# Substitutions in an antibody Fv against a bacterial DUF2188 domain-containing protein

The starting design was an antibody Fv that sat across helix, strand and loop residues of a bacterial DUF2188 domain-containing protein. All structures and outcomes here were computed by comparing predicted interfaces, and none was measured.

Target sequence: MPYYIYKIGPLNILSKQGQAESFKEAKAVANELRKQLDPKAGQAIKMIFAENELAAEDTLSQPREPDPSLAGDDY

Starting Fv: VH: QVQLVQSGAEVKKPGASVKVSCKAFGYTFTNHFIHWVRQAPGQGLEWVGWITPRSGRTNYAQKFQGRVTMTRDTSISTAYMELSRLRSDDTAVYYCARNIGSVLSLDIWGQGTMVTVSS VL: DIQMTQSPSSVSASVGDRVTIACRASESTDDPLNWYQQRPGKAPQLLIYADEDRASGVPSRFSGSGSGTDFTLTINSLQPEDFATYYCQQGSSKNSTFGGGTKLEIK

Predicted starting complex, target first:
Amino acid sequence: MPYYIYKIGPLNILSKQGQAESFKEAKAVANELRKQLDPKAGQAIKMIFAENELAAEDTLSQPREPDPSLAGDDY
Amino acid sequence: QVQLVQSGAEVKKPGASVKVSCKAFGYTFTNHFIHWVRQAPGQGLEWVGWITPRSGRTNYAQKFQGRVTMTRDTSISTAYMELSRLRSDDTAVYYCARNIGSVLSLDIWGQGTMVTVSS
Amino acid sequence: DIQMTQSPSSVSASVGDRVTIACRASESTDDPLNWYQQRPGKAPQLLIYADEDRASGVPSRFSGSGSGTDFTLTINSLQPEDFATYYCQQGSSKNSTFGGGTKLEIK
């Protein structure tokens, strides 16, 4: 089960950037992509551990319901 | 408020089964894996396994393979763990917890369910 | 399966002290290393995830570090609410494993 890596633009438009089988590899790819982002573009890089691309995209496109006292941040 | 609420304490005899429920509130149930973790009195944490609510796919720690069954009902945002052929060393608090989604880290925990197995 | 060894098993310290807790994996993996705090009679709470990142709302006096097989949790300027048991965890999808725990007690 891989980690999927997506770029999330304005209006929550998703663009797959890659995938990796290990957390370490996915983190390295995500961090390199973050260095290349234009800070003014309103874009973010997200990793998601999921069964497949459809599951990853479905999760990333839904509202997140934060509770800062109890929840960790999405990576 | 994001939370996981578990069923009440259970007292069982050796050889019986127990089924613990874990109801999710305040988030999209299918977006996060549910893990089960147990803690014997005065002891540390022991991972039992996980279920993905979206598909119902499971993965169990080898120690529990053949005795544990994890299920869910997405219509009521509830996960279940059933442990069969109970023995006295299964006495523990059983927690459900969800992982963040991007990392296998357990960010929200249920309050725990005490299961006592005694003759 | 990977074994997680925590040390020390317990530590007695005073408010304001700096405390370091170690966690060692039996072999190097590419899985994330997490830390949890558990107060008596309560469920564990996520403290540090992905080796070094603080969970939301966790004070900056908590920090995680390490890589490969050796990881540490550091508490700078210990506070009364920090007296609890701490667990490391390797977040493996195949067989997640917790350390044995470290009980932090007030001196």
């Amino acid at each position: 089960m891989p980690y999927y890596i997506y770029k999330i633009g304005p209006l929550n438009i998703l663009s797959k950037q890659g995938q990796a089988e290990s957390f370490k590899e996915a983190k390295a790819v995500a961090n390199e992509l973050r260095k290349q982002l234009d800070p003014k573009a309103g874009q973010a890089i997200k990793m998601i551990f999921a069964e497949n691309e459809l599951a990853a995209e479905d999760t990333l496109s839904q509202p997140r319901e934060p509770d800062p006292s109890l929840a960790g941040d999405d990576y | 408020q994001v939370q996981l609420v578990q069923s009440g304490a259970e007292v069982k005899k050796p050889g019986a089964s127990v089924k613990v429920s874990c109801k999710a509130f305040g988030y999209t149930f299918t977006n996060h894996f549910i893990h089960w973790v147990r803690q014997a009195p005065g002891q540390g944490l022991e991972w039992v396994g996980w279920i993905t609510p979206r598909s119902g796919r499971t993965n169990y720690a080898q120690k529990f393979q053949g005795r544990v069954t994890m299920t869910r009902d997405t219509s009521i945002s509830t996960a279940y763990m059933e442990l069969s052929r109970l023995r006295s060393d299964d006495t523990a608090v059983y927690y459900c917890a969800r992982n963040i989604g991007s990392v296998l880290s357990l960010d929200i925990w249920g309050q725990g369910t005490m299961v006592t197995v005694s003759s | 399966d990977i074994q997680m060894t925590q040390s020390p098993s317990s530590v007695s310290a005073s408010v304001g002290d700096r405390v370091t807790i170690a966690c060692r994996a039996s072999e190097s993996t590419d899985d994330p290393l997490n830390w949890y705090q558990q107060r008596p009679g309560k469920a564990p709470q996520l403290l540090i995830y992905a080796d070094e990142d603080r969970a939301s709302g966790v004070p900056s006096r908590f920090s995680g570090s390490g890589s490969g097989t050796d990881f540490t949790l550091t508490i700078n300027s210990l506070q009364p609410e920090d007296f609890a048991t701490y667990y490391c965890q390797q977040g493996s999808s195949k067989n997640s494993t917790f350390g044995g725990g470290t009980k932090l007690e007030i001196k």

Numbering runs sequentially along each chain and follows no antibody scheme. Heavy F33, heavy L104 and light S93 gathered around target F49, whose backbone hydrogen-bonded to that of heavy G101. Target F23 lay against heavy V103, light P32 and light A50. CDR-H2 reached target M1, E51 and the helix carrying D58, while CDR-H3 and CDR-L2 met the target's C-terminal tail. Each candidate was compared with the reference, the best design up to that point.

## Heavy S102L

Heavy S102L, in CDR-H3, ranked worse than the starting design. The serine had only grazed the target, whereas leucine rested against target M47, I48 and Y75. Heavy D107 also reached target S69, but the backbone hydrogen bond between heavy G101 and target F49 disappeared. The larger side chain may have pushed the loop off the target strand, at a cost its hydrophobic contacts could not repay.

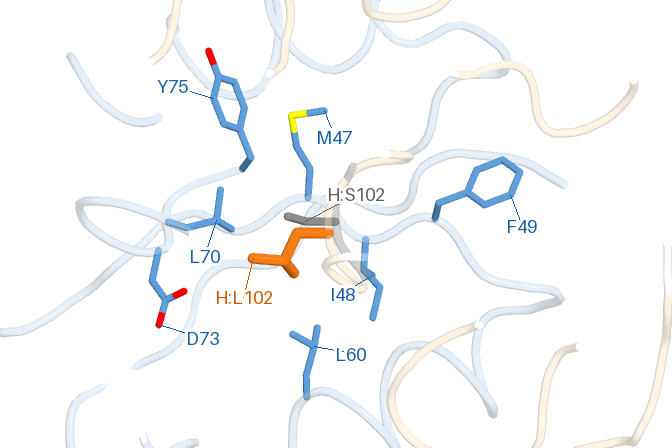
Heavy S102L is shown with target M47, I48, F49 and Y75, with the old side chain in gray, the new one in orange and target residues in blue. These views use one predicted model apiece and draw its polar contacts as dashes; the discussion ignores those that don't recur across predictions.

## Heavy R54W + light P32M

The calculation disfavored heavy R54W + light P32M. In CDR-H2, the arginine had formed a salt bridge with target D58 and a hydrogen bond to target T59. Tryptophan gave these up and lay against target L54 and A55. In CDR-L1, methionine kept the proline's contact with target F23 and added target Y3. Losing the charge pair was a plausible cost, although the two substitutions were not separated.

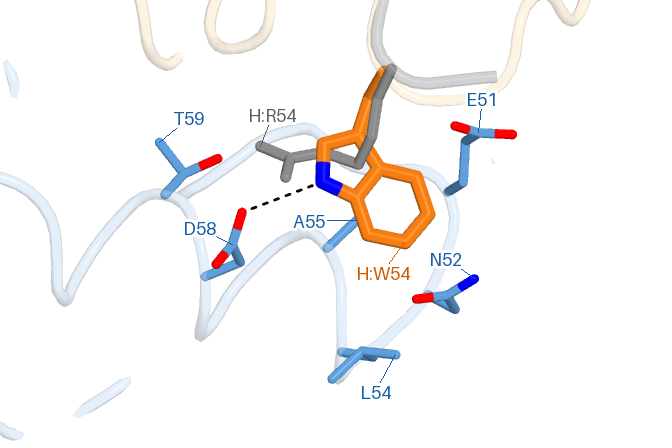
Heavy R54W is shown beside target L54, A55, D58 and T59.

## Light D30Y + P32F

Light D30Y + P32F, both in CDR-L1, ranked far worse. Light D30 had touched target S22 and K24 and shared a backbone hydrogen bond with the latter, while light P32 had met target F23. The candidate could not be placed reliably, so its contacts were unknown. The aromatic rings may have been too large for a loop that approached the target backbone so closely.

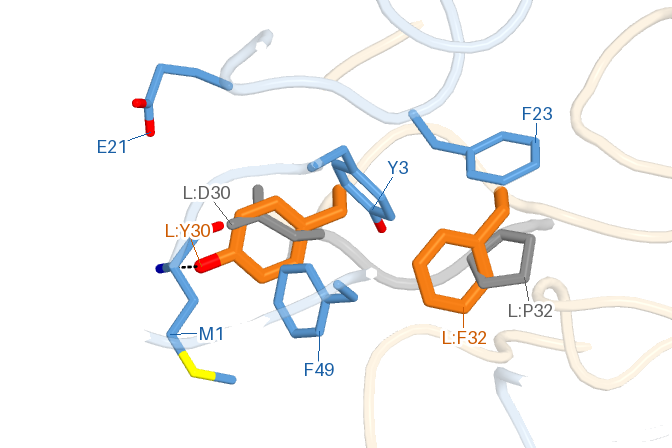
Light D30Y + P32F is shown near target Y3, E21 and F23, with the old binder superimposed on the new pose.

## Light A50W + D53Y

In CDR-L2, light A50W + D53Y was disfavored. The alanine had fitted against target F23 and Y75, and the aspartate had also touched Y75. Aromatic residues can stack on such a surface, but the prediction gave no trustworthy arrangement for this candidate. Crowding was one possible explanation, with no dependable new contacts to confirm it.

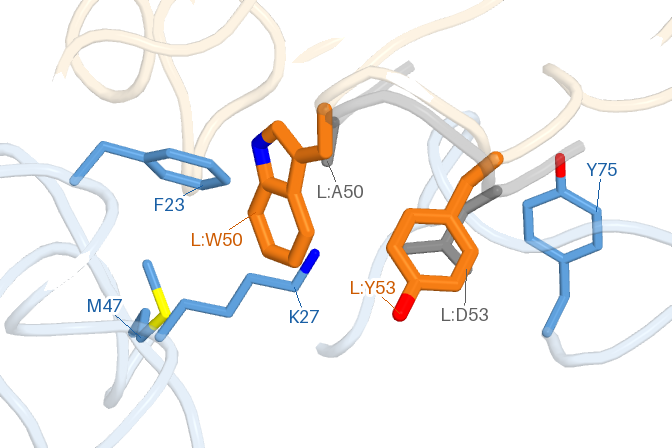
Light A50W + D53Y is shown with target F23, K27, M47 and Y75.

## Light S93E

Light S93E, in CDR-L3, ranked better and became the reference. Glutamate retained the serine's contact with target F49 and extended to target M1, lying against it and hydrogen-bonding to its backbone. The longer side chain probably helped by bringing a hydrogen-bond acceptor within reach of the start of the target chain. Heavy T52 also came into contact with target E51.

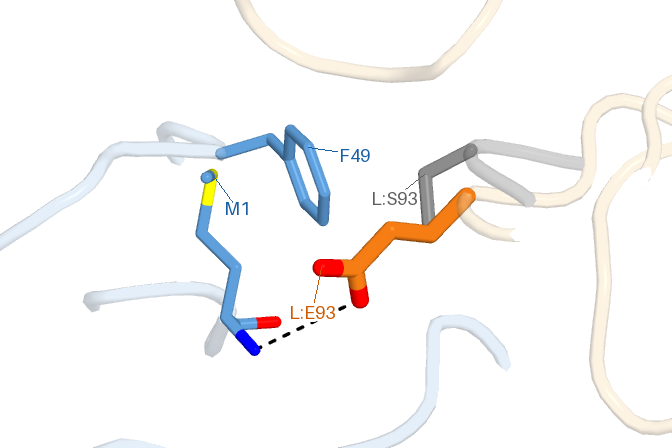
Light S93E is shown beside target M1 and F49.

## Heavy T52V + L104P

Against this new reference, heavy T52V + L104P ranked worse. The CDR-H2 threonine had hydrogen-bonded to target E51, but valine, similar in size and lacking the hydroxyl, scarcely reached it. In CDR-H3, proline kept the leucine's contact with target F49 and added target Y3. The missing hydrogen bond, a more constrained loop or both could have been responsible.

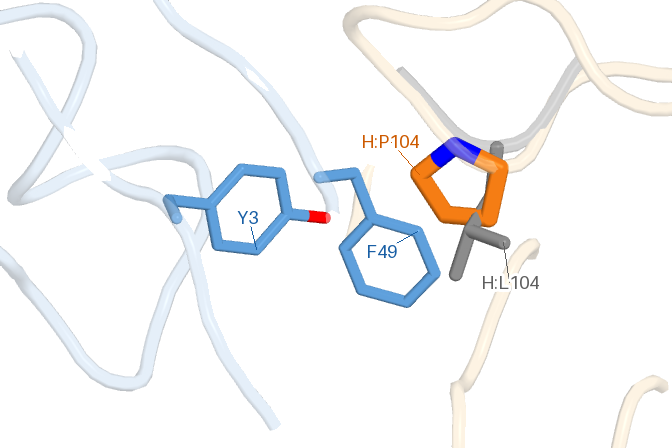
Heavy L104P is shown beside target Y3 and F49.

## Heavy T30I + light D53E

The calculation favored heavy T30I + light D53E, and both were carried forward. In CDR-H1, the threonine had made no lasting contact, and isoleucine only brushed target D58. Light D53 no longer touched the target consistently in the reference, whereas the longer glutamate reached target Y75. A salt bridge also appeared between heavy R98 and target E65. Closer engagement of the tail may have explained the gain, but neither substitution could be credited alone.

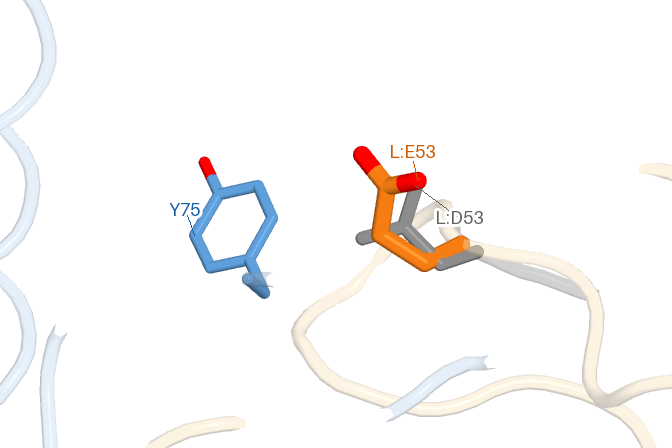
Light D53E is shown next to target Y75.

## Light P32I

Light P32I was strongly disfavored. Isoleucine touched target F23 as proline had, so the local contact did not explain the result. Elsewhere, the salt bridges from heavy R98 to target E65 and from light E52 to target K27 were lost, as was the contact of heavy V103 with target Y3. Proline's compact ring may have set the shape of CDR-L1, a reading consistent with the earlier methionine and phenylalanine candidates.

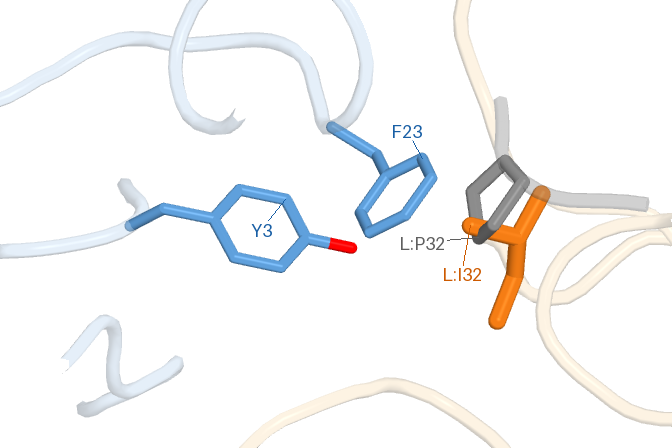
Light P32I is shown with target Y3 and F23.

## Heavy F33Y

With heavy F33Y in CDR-H1, the design ranked far worse. Both rings lay against target M1 and F49. Light S56 gained a backbone hydrogen bond with target S69, while heavy R98 parted from target E65 and heavy V103 from target Y3. The added hydroxyl may have been hard to accommodate in a hydrophobic spot, although the ring's own contacts offered no clear cause.

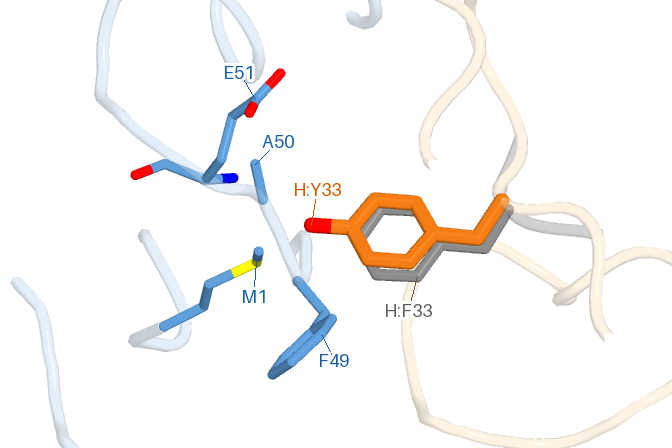
Heavy F33Y is shown among target M1, F49, A50 and E51.

## Heavy S102H

Heavy S102H ranked far worse than the reference, in which the serine hydrogen-bonded to target D73. Histidine exchanged that bonding for contact with target L70, D74 and Y75. Heavy D107 ended up near the like-charged target D67, and the light chain lost its backbone bond with target F23 and its salt bridge to target K27. Together with the leucine result, this suggested that the position had little room for a larger residue.

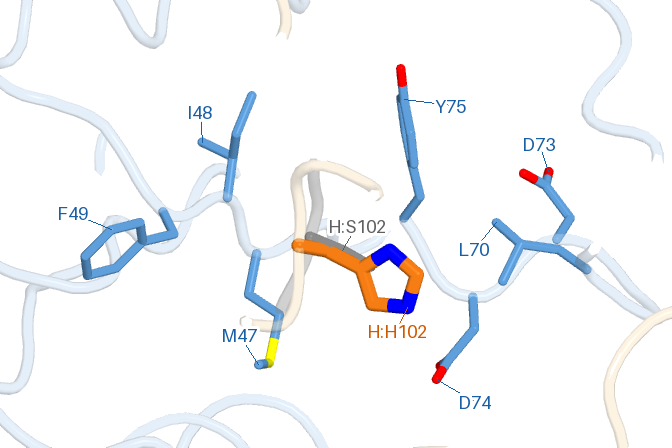
Heavy S102H is shown with target L70, D73, D74 and Y75.

## Heavy R54Q

The calculation strongly disfavored heavy R54Q. Glutamine stayed against target A55 but lost the salt bridge to target D58 and the hydrogen bond to target T59. Along the tail, heavy R98 switched from target E65 to D67, which also lay close to the acidic heavy D107. Both neutral replacements, glutamine and tryptophan, were consistent with a need for positive charge opposite target D58.

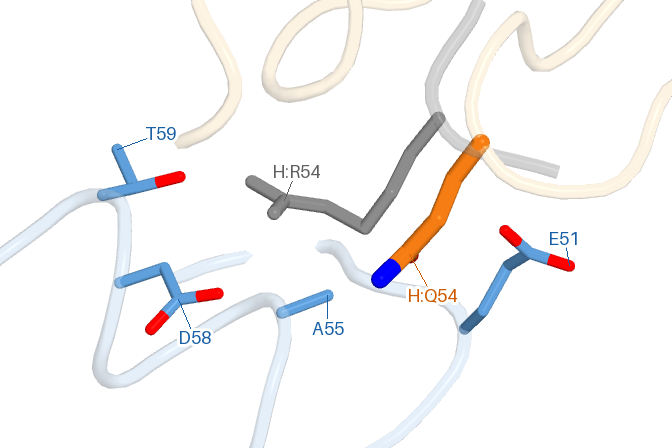
Heavy R54Q is shown beside target E51, A55, D58 and T59.

## Heavy L104P

On its own, heavy L104P ranked far worse. Proline again touched target Y3 as well as F49, but the neighboring heavy V103 lost its own contact with Y3. Proline restricts the backbone and removes an amide hydrogen, so it may have distorted CDR-H3. The substitution was therefore costly even without heavy T52V, whose individual effect remained unknown.

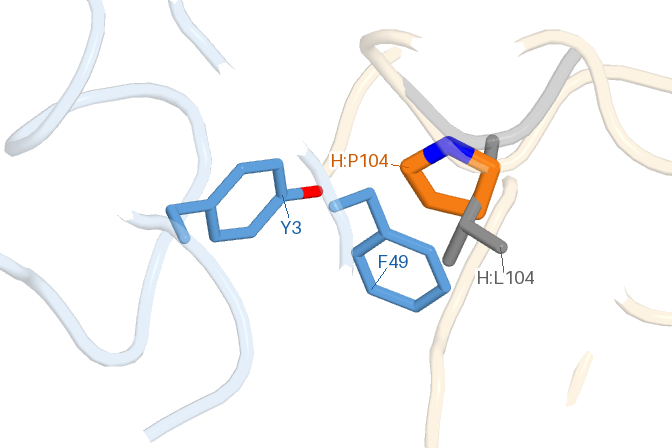
Heavy L104P is shown with target Y3 and F49.

## Heavy S105A

Heavy S105A, in CDR-H3, was favored and joined the reference. Neither serine nor alanine made a persistent contact with the target, so the contacts did not account for the gain. An indirect effect on the loop's conformation was possible.

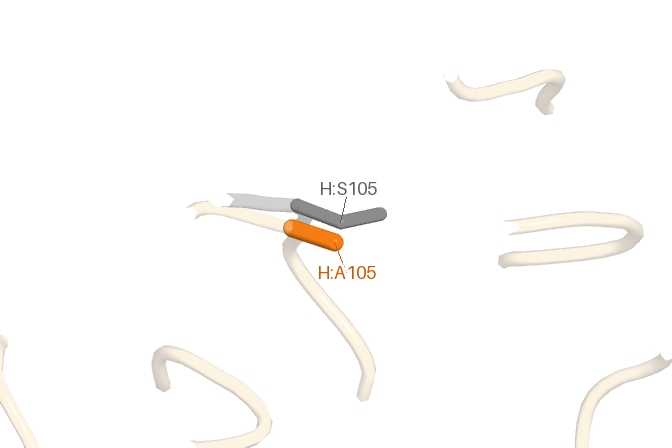
Heavy S105A is shown with no target residue near enough to be drawn.

## Heavy T52H + I100R

The candidate carrying heavy T52H + I100R ranked far worse. In the reference, heavy T52 hydrogen-bonded to target E51, and heavy I100 in CDR-H3 leaned on target D73. Histidine and arginine might seem suited to these acidic partners, but the candidate's placement was too uncertain to assign contacts. Their added bulk may have outweighed any attraction.

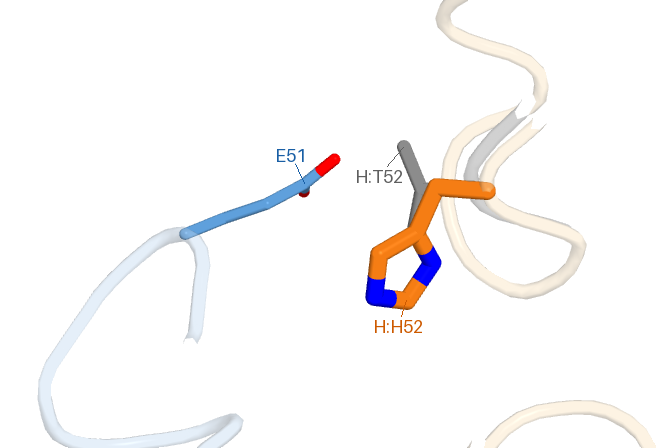
Heavy T52H is shown next to target E51.

## Heavy Y27S + G101K

Heavy Y27S + G101K was disfavored by the calculation. In CDR-H1, tyrosine and serine alike only skimmed target E65. In CDR-H3, lysine preserved the backbone bond with target F49 and reached target T59. However, heavy S102 traded its bonding to target D73 for the backbone of target G72, and heavy V103 left target Y3. Making room for lysine may have shifted the loop, though removing the tyrosine could also have mattered.

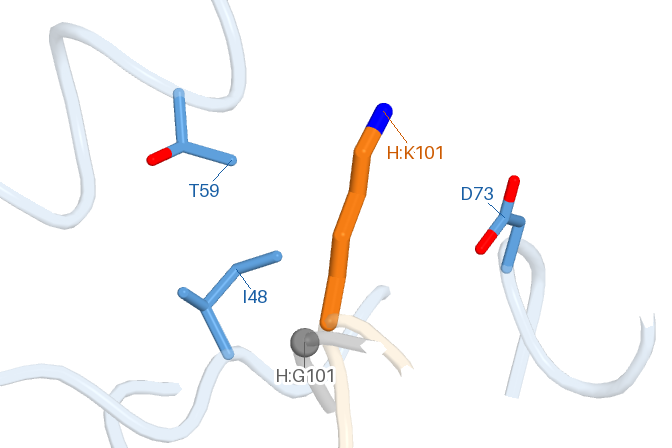
Heavy G101K is shown with target I48, T59 and D73.

## Heavy T30I + S105A with light D53E + S93E

The best design overall combined heavy T30I + S105A with light D53E + S93E. It ranked far better than the start, and its interface was predicted with confidence.

Final Fv: VH: QVQLVQSGAEVKKPGASVKVSCKAFGYTFINHFIHWVRQAPGQGLEWVGWITPRSGRTNYAQKFQGRVTMTRDTSISTAYMELSRLRSDDTAVYYCARNIGSVLALDIWGQGTMVTVSS VL: DIQMTQSPSSVSASVGDRVTIACRASESTDDPLNWYQQRPGKAPQLLIYADEERASGVPSRFSGSGSGTDFTLTINSLQPEDFATYYCQQGSEKNSTFGGGTKLEIK

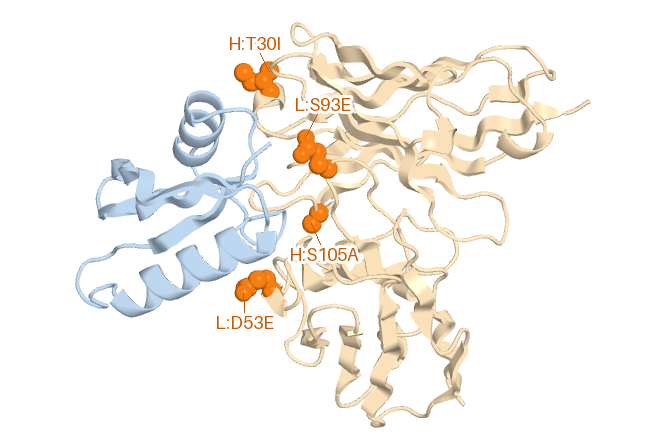
The whole final complex is shown with the target in pale blue, the binder in pale orange and the side chains that differ from the start as orange spheres.

## What the predictions favored against this target

The predictions favored a close hydrophobic fit, with heavy F33 and L104 on target F49, and heavy V103, light P32 and light A50 on target F23. Small residues suited the middle of CDR-H3, where heavy G101 paired with the target backbone and heavy S102 bonded to target D73. Nearby, alanine was preferred to serine at heavy 105.

Around this core, the best design placed positively charged heavy R54 opposite target D58, the hydroxyl of heavy T52 at target E51, and the long acidic light E93 at target M1. It also had light E53 on target Y75 and salt bridges to target E65 and K27, although their separate contributions were not tested.

The predictions argued against bulk at heavy 102, a neutral residue at heavy 54, a hydroxyl on the ring at heavy 33, proline at heavy 104 and replacement of light P32. Added contacts tended to be disfavored when they came at the expense of existing hydrogen bonds or salt bridges.